# Minibinder design against a zinc ribbon domain-containing protein

The target is a zinc ribbon domain-containing protein from a Candidatus Woesearchaeota archaeon.

Target sequence: MRVEYKQKCVRCKKNFVIVTRNTPYPTCHECQKGQMEKEITDPEMKKFFDIPEKFYTENQFLRNIKISYARYGQLTEKQRSAFEKTVIKMKEAKE

Starting binder sequence: MSRKEKAEEVMEEIHKEMIKRDADGPGFHTYNNAENMIYVIIDVLDDGRDKEKAKRRFAELERYVKENAPEYADLILEKFRALFEKWLNQ

Co-folded model of the target and the binder:
């Protein structure tokens, strides 16, 4: 069973972020958006990150992976797998 | 060079090493949260030189990394600690 909480973003202290037990420094989508603005040019990676924006708004893990790719230009296979699994879980968790 | 710019150089060094070690998704998630806390520490130091608050935040960072990515903690914390100690001496 997964337990989720809302906490205020530690950067802006305005927006709420959905967190689990082990997210000690929640940061909202708005505070991270500048780090995600770099255009992704690889067509495969464009498609990989082409998920509903609501998922990025709600999930800091997904944002962190996209930011890592935007900054460094690559992901490990384990990062890719974890991103995909998380997206599937979020699609399935909609009520 | 600003604290942010120097921190980002250190972050690139850590990231390259974690890629080399084929770090998993949870390991990178923990590291990325540590990056976010470094920015918070920079704000604390840039806005008011509250070194004691910065030390508390850094101790929280150390605990978080050790608990959630123990296999990368030496890499991450060695580099961030060296950076933080330089900031405390400024």
């Amino acid at each position: 069973m997964r337990v989720e909480y809302k906490q205020k973003c530690v950067r802006c202290k305005k927006n709420f972020v959905i967190v689990t037990r082990n997210t000690p420094y929640p940061t909202c989508h708005e505070c991270q958006k500048g780090q995600m603005e770099k255009e992704i040019t690889d067509p495969e990676m464009k498609k990989f990150f082409d998920i509903p924006e609501k998922f990025y708004t709600e999930n800091q893990f997904l944002r962190n992976i996209k930011i890592s790719y935007a900054r460094y230009g690559q992901l490990t296979e384990k990062q890719r797998s974890a991103f995909e699994k998380t997206v599937i879980k979020m699609k399935e968790a909609k009520e | 060079m600003s604290r942010k710019e120097k921190a980002e150089e250190v972050m690139e060094e850590i990231h390259k090493e974690m890629i080399k070690r084929d770090a998993d998704g949870p390991g990178f998630h923990t590291y990325n949260n540590a990056e976010n806390m470094i920015y918070v520490i920079i704000d604390v130091l840039d806005d008011g030189r509250d070194k004691e608050k910065a030390k508390r935040r850094f101790a929280e960072l150390e605990r978080y990394v050790k608990e959630n990515a123990p296999e990368y903690a030496d890499l991450i914390l060695e580099k961030f600690r060296a950076l933080f100690e330089k900031w405390l001496n400024q």

All structures and binding effects described here are computed predictions, not experimental measurements.

## The binder's second helix

The first trial makes the change G25I in helix 2 of the starting binder, which has no reliably predicted position on the target. Is the variant a stronger or a weaker binder?

It is predicted to be far stronger. The binder now docks, with Ile25 against the target's Phe61, Lys78, Gln79 and Ala82. Isoleucine probably supplies a hydrophobic anchor that glycine cannot, and it may also steady the helix. This variant becomes the parent sequence, the best design so far, which is replaced only when a trial improves on it.

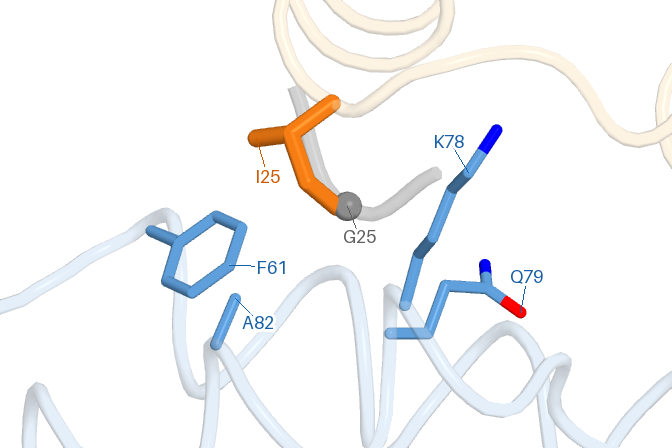
G25I beside the target's Phe61, Lys78, Gln79 and Ala82, with the old side chain gray, the new one orange and target residues blue. Here and below, any dashes link polar atoms that lie close in one sampled model; only those that persist from model to model count as bonds in the text.

The next trial combines Y39E and D43R. The binder's Tyr39 lies against the target's Arg11, and its Asp43 forms a salt bridge with the same arginine. Is the pair affinity-enhancing, affinity-reducing or neutral?

Affinity-reducing, by prediction. Glu39 takes up a salt bridge with Arg11, but Arg43 brings positive charge close to the target's Lys13. Repulsion and the loss of the tyrosine ring are both plausible costs, and this trial cannot separate them.

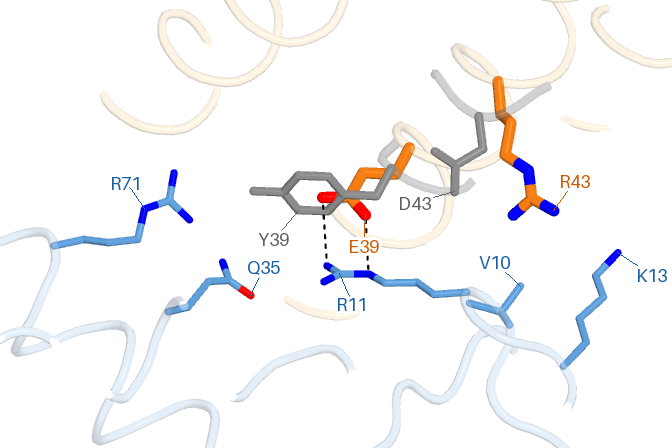
Y39E and D43R near the target's Val10, Arg11 and Lys13.

The binder's Asn32 rests against the target's Asn64. Does N32D undermine what the parent sequence does well?

Yes, predicted binding weakens. Asp32 still touches Asn64, but the binder's His29 loses its hold on the target's Asn22 and Thr23. A charge may be harder to accommodate here than a neutral amide of similar shape.

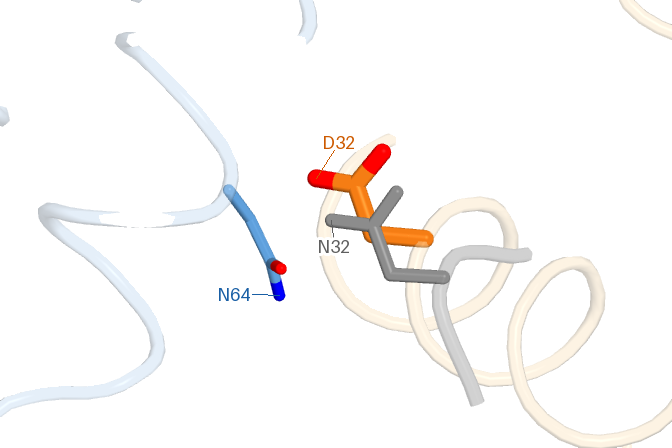
N32D beside the target's Asn64.

N36F comes together with E60D in helix 3. The binder's Asn36 lies against the target's Tyr25 and hydrogen-bonds to its backbone and to Thr27, while the binder's Glu60 only grazes Tyr25. Do these changes sacrifice binding strength?

Yes, the modelled loss is large. Asp60 contacts Tyr25, but Phe36 meets the target's Gln32 instead, and helix 1 loses contacts too. Phenylalanine cannot reproduce the amide's hydrogen bonds, a likely cause, although E60D may contribute.

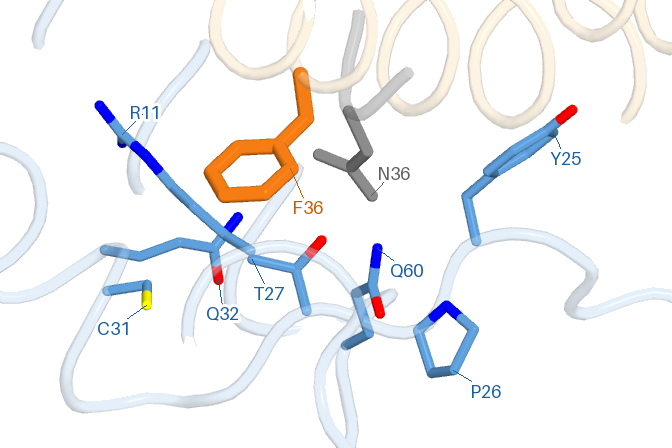
N36F with the target's Tyr25, Thr27 and Gln32.

## Around the target's Tyr72, Arg11 and Asn64

In helix 1, the binder's His15 hydrogen-bonds to the target's Ser68 and sits against both Ser68 and Tyr72. What does H15Y do to target engagement?

Engagement is predicted to strengthen. Tyr15 keeps that packing and exchanges the Ser68 hydrogen bond for bonds to the target's Gln79 and the backbone of Gln74. The longer side chain appears to reach polar partners that histidine misses. H15Y joins G25I in the parent sequence.

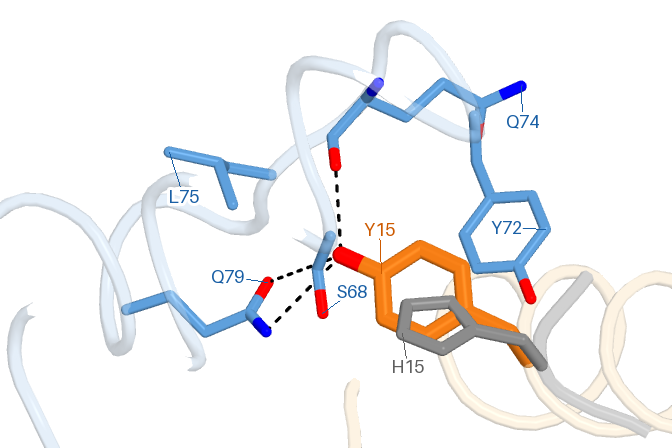
H15Y among the target's Ser68, Tyr72, Gln74 and Gln79.

Imagine a binder that differs from the parent sequence only by Y39W, enlarging the ring that lies against the target's Arg11. How would its affinity compare?

Its computed affinity is much lower. Trp39 still touches Arg11, but the binder's His29, Asn33 and Asn36 lose contacts with the target loop running from Asn22 to Tyr25. The bulkier ring may shift helix 2 as a whole.

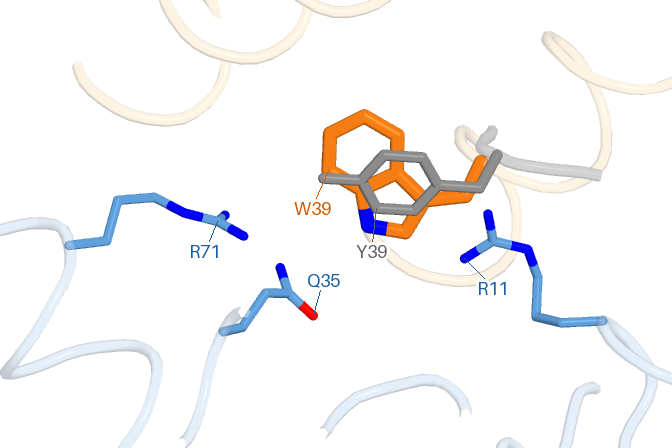
Y39W near the target's Arg11, Gln35 and Arg71.

Another trial pairs E12A with N32D. The binder's Glu12 touches the target's Tyr72, and its Asn32 touches Asn64. Is the result a stronger or a weaker binder than the parent sequence?

A weaker one, according to the prediction. Both new residues keep their partners, yet the binder's His29 and Tyr64 lose hydrogen bonds to the backbone of the target's Asn22, and its Asn33 leaves Thr23. This trial alone cannot apportion the loss between the changes.

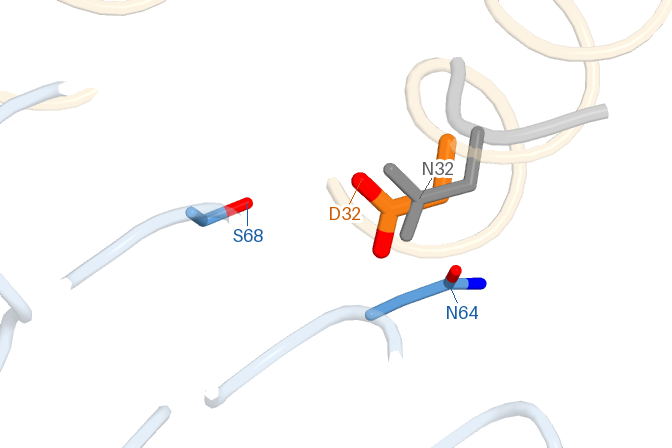
N32D, made alongside E12A, near the target's Asn64 and Ser68.

Now N32D is tried alone in the parent sequence carrying Tyr15, again replacing the amide beside the target's Asn64. Is it affinity-enhancing, affinity-reducing or neutral?

It is predicted to reduce affinity. Asp32 stays against Asn64, and the binder's Asn33 loses touch with the target's Thr23. That small difference explains little, but aspartate has now fared worse in both backgrounds, suggesting a preference for the neutral side chain.

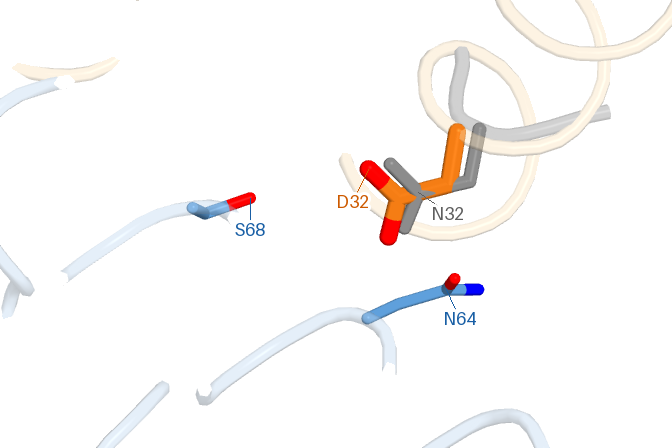
N32D alone, near the target's Asn64 and Ser68.

Y15E and M37P are made together. The binder's Tyr15 links the target's Ser68, Tyr72, Gln74 and Gln79, while its Met37 in helix 2 leans on the target's Tyr25. Does the pair undermine the existing interface?

Yes, predicted binding falls sharply, and no dependable docked arrangement remains. Glutamate removes the aromatic ring, and proline, lacking a backbone amide hydrogen, tends to break helices. Either could be responsible.

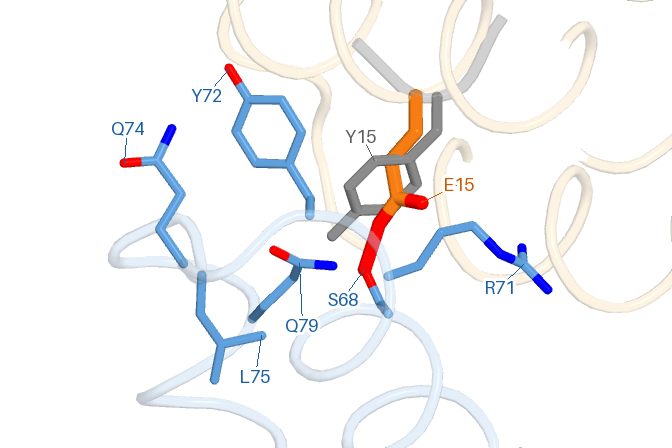
Y15E, made alongside M37P, with the target's Ser68, Tyr72, Gln74 and Gln79.

## Binder positions 29 and 12

The binder's His29 sits against the target's Thr23, hydrogen-bonding to it and to the backbone of Asn22. Does H29Q sacrifice binding strength?

Yes, the computed strength drops. Gln29 lies against the target's Phe61 and makes neither hydrogen bond, while the binder's Asn33, Asn36 and Tyr64 also lose contacts with the loop. A flexible amide seems a poor substitute for the flat, rigid histidine ring.

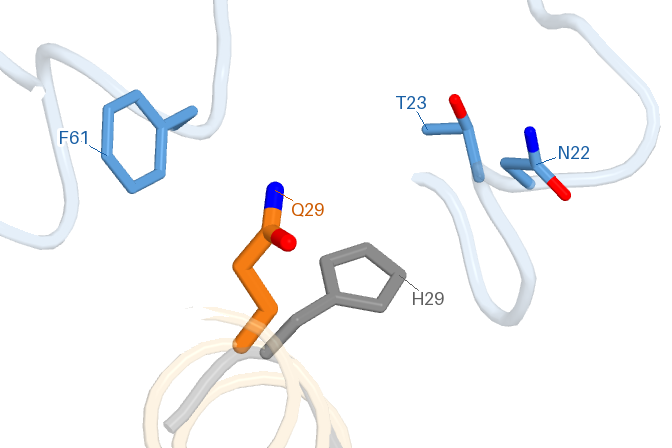
H29Q near the target's Asn22, Thr23 and Phe61.

The following trial makes E12A by itself, shortening the binder side chain that meets the target's Tyr72. What happens to engagement?

It is expected to weaken. Ala12 still touches Tyr72, and the binder's Glu35 gains a hydrogen bond to that residue, but His29, Asn33 and Asn36 lose contacts with the target's Asn22 to Tyr25 loop. The longer glutamate may help set the binder's angle, though the local contacts do not show how.

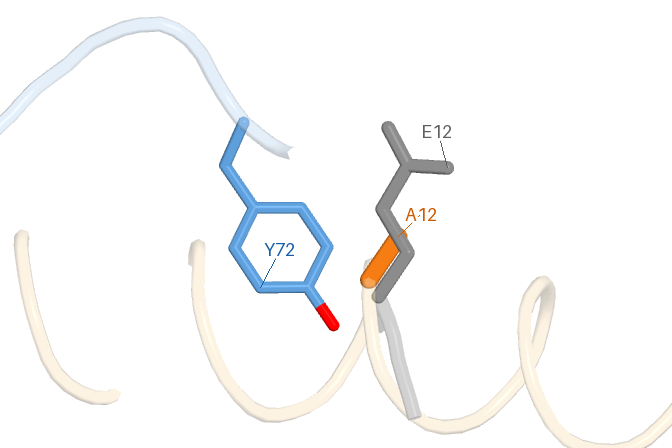
E12A beside the target's Tyr72.

Suppose the only change is H29N, at the histidine that bonds to the target's Asn22 and Thr23. How would affinity compare with that of the parent sequence?

Predicted affinity is lower. Like glutamine, Asn29 contacts the target's Phe61 in place of the loop, and the same supporting contacts disappear. Amides of either length fall short, which points to the ring as the useful feature.

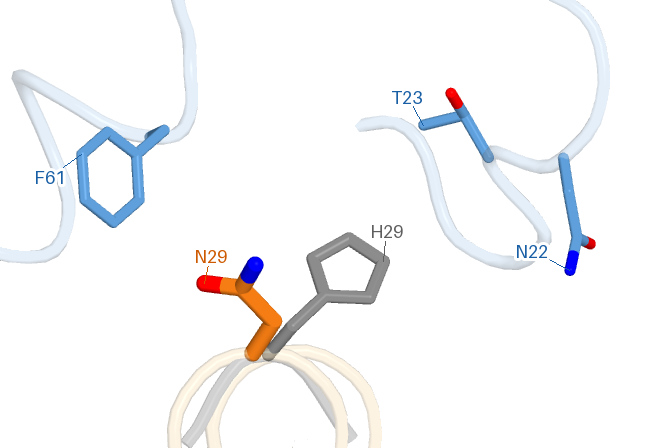
H29N near the target's Asn22, Thr23 and Phe61.

## The target loops around Tyr25 and Gln74

I19V and M37L arrive in one trial. The binder's Ile19 in helix 1 touches the target's Gln74 and Leu75, and its Met37 touches the target's Tyr25. Is this variant a stronger or a weaker binder?

A stronger one, as modelled. Val19 contacts Gln74 and Thr76, and Leu37 stays on Tyr25. The binder's His29 now nestles against the target's Asn22 and Phe61, while its Asn33 takes over hydrogen bonding to the Asn22 backbone from His29 and Tyr64. The compact hydrophobic residues may let the helices seat better, though neither can be credited alone. Both enter the parent sequence.

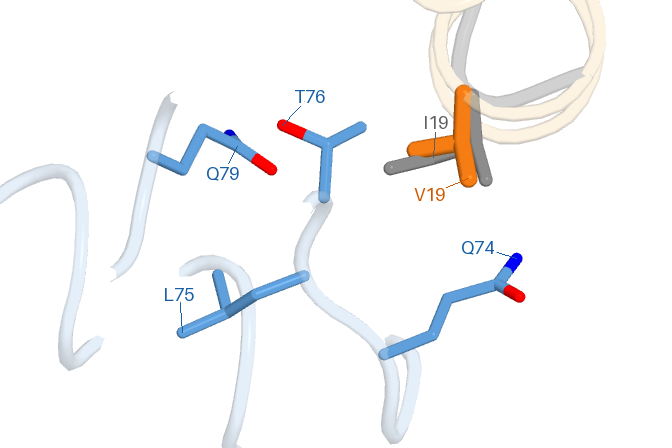
I19V, made alongside M37L, near the target's Gln74, Leu75 and Thr76.

L37Y puts an aromatic ring where the binder's Leu37 meets the target's Tyr25. Is it affinity-enhancing, affinity-reducing or neutral?

The prediction is strongly affinity-reducing. Tyr37 reaches the target's Val10 as well as Tyr25, but the binder's His29 and Asn33 lose contacts with Asn22, and Asn33 also leaves Pro24. The ring probably takes up too much room and displaces its neighbours from the loop.

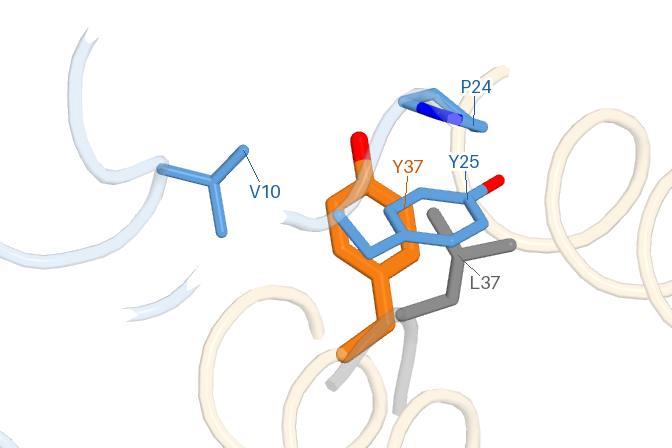
L37Y near the target's Val10, Pro24 and Tyr25.

In the current parent sequence, His29 spans the target's Asn22 and Phe61. Does H29T undermine that arrangement?

Yes, and predicted binding declines. Thr29 keeps Asn22 but no longer reaches Phe61. As with the amides, the replacement appears unable to cover what the histidine ring covers.

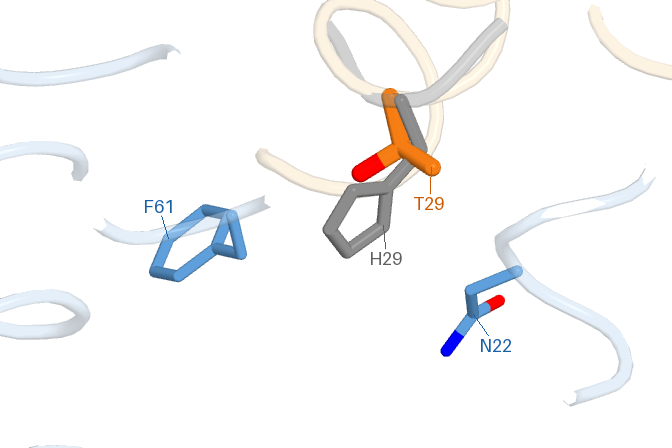
H29T with the target's Asn22 and Phe61.

E8K is combined with L37I. The binder's Glu8 in helix 1 only brushes the target's Arg71 and Tyr72, and its Leu37 lies on the target's Tyr25. Do these changes sacrifice binding strength?

Yes, by a wide margin in the prediction. Lys8 has no lasting contact with the target. Ile37 stays on Tyr25, but the binder's His29 and Asn33 lose contacts with the surrounding loop. Isoleucine's branch close to the backbone may fit poorly, or the charge reversal near Arg71 may hurt, and the trial does not distinguish the two.

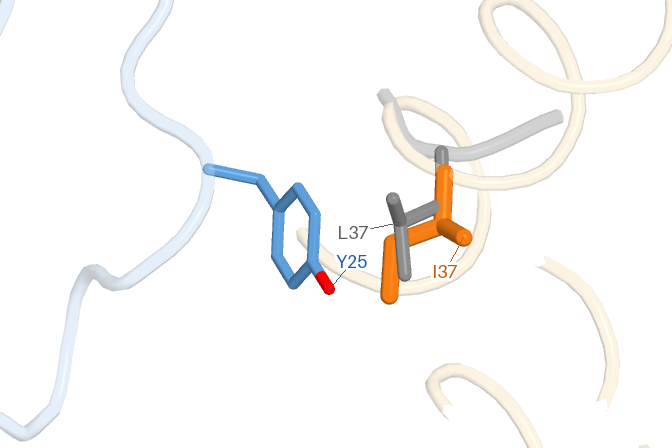
L37I, made alongside E8K, beside the target's Tyr25.

## What this target wants from a binder

The best design carries G25I, H15Y, I19V and M37L. It has a confidently modelled interface and is predicted to bind far better than the starting sequence.

Final binder sequence: MSRKEKAEEVMEEIYKEMVKRDADIPGFHTYNNAENLIYVIIDVLDDGRDKEKAKRRFAELERYVKENAPEYADLILEKFRALFEKWLNQ

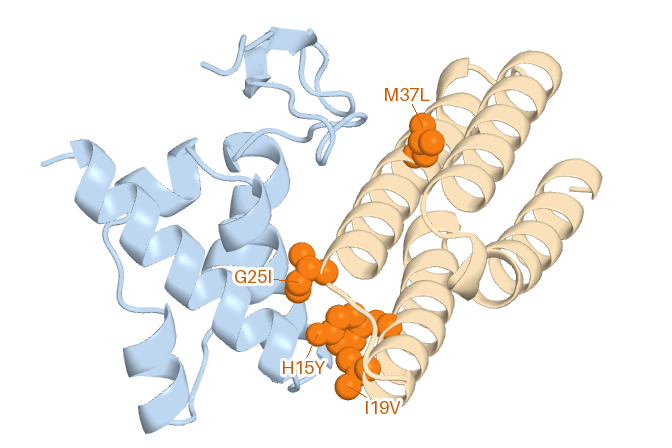
The final complex, with the target pale blue, the binder pale orange and the side chains that differ from the start as orange spheres.

On the target's helical face, the predictions favor a hydrophobic anchor at binder position 25, against Phe61, Lys78, Gln79 and Ala82. They also favor tyrosine at position 15, whose ring packs on Ser68 and Tyr72 and which hydrogen-bonds to Gln74 and Gln79. The binder's Glu12, Val19 and Phe28 extend this surface, and its Asp22 forms a salt bridge with the target's Lys78.

Along the target loop from Asn22 to Thr27, the favored binder has a histidine ring at 29, hydrogen-bonding asparagines at 33 and 36, and a moderately sized aliphatic residue such as leucine at 37, supported by Glu60 and Tyr64. Farther along, its Val40 meets the target's Val10, while Tyr39 and the acidic Asp43 hold Arg11.

The predictions disfavor aspartate at binder position 32, alanine at 12, glutamine, asparagine or threonine at 29, and extra bulk in the form of Tyr37 or Trp39. Proline or isoleucine at 37, phenylalanine at 36, glutamate at 15 or 39, and positive charge at 8 or 43 are also suspect, though each was tried only with another change. Many of the variants predicted to be weaker keep their local contact while loosening the binder's grip on the target's Asn22 to Tyr25 loop, so a change is best judged across the whole interface.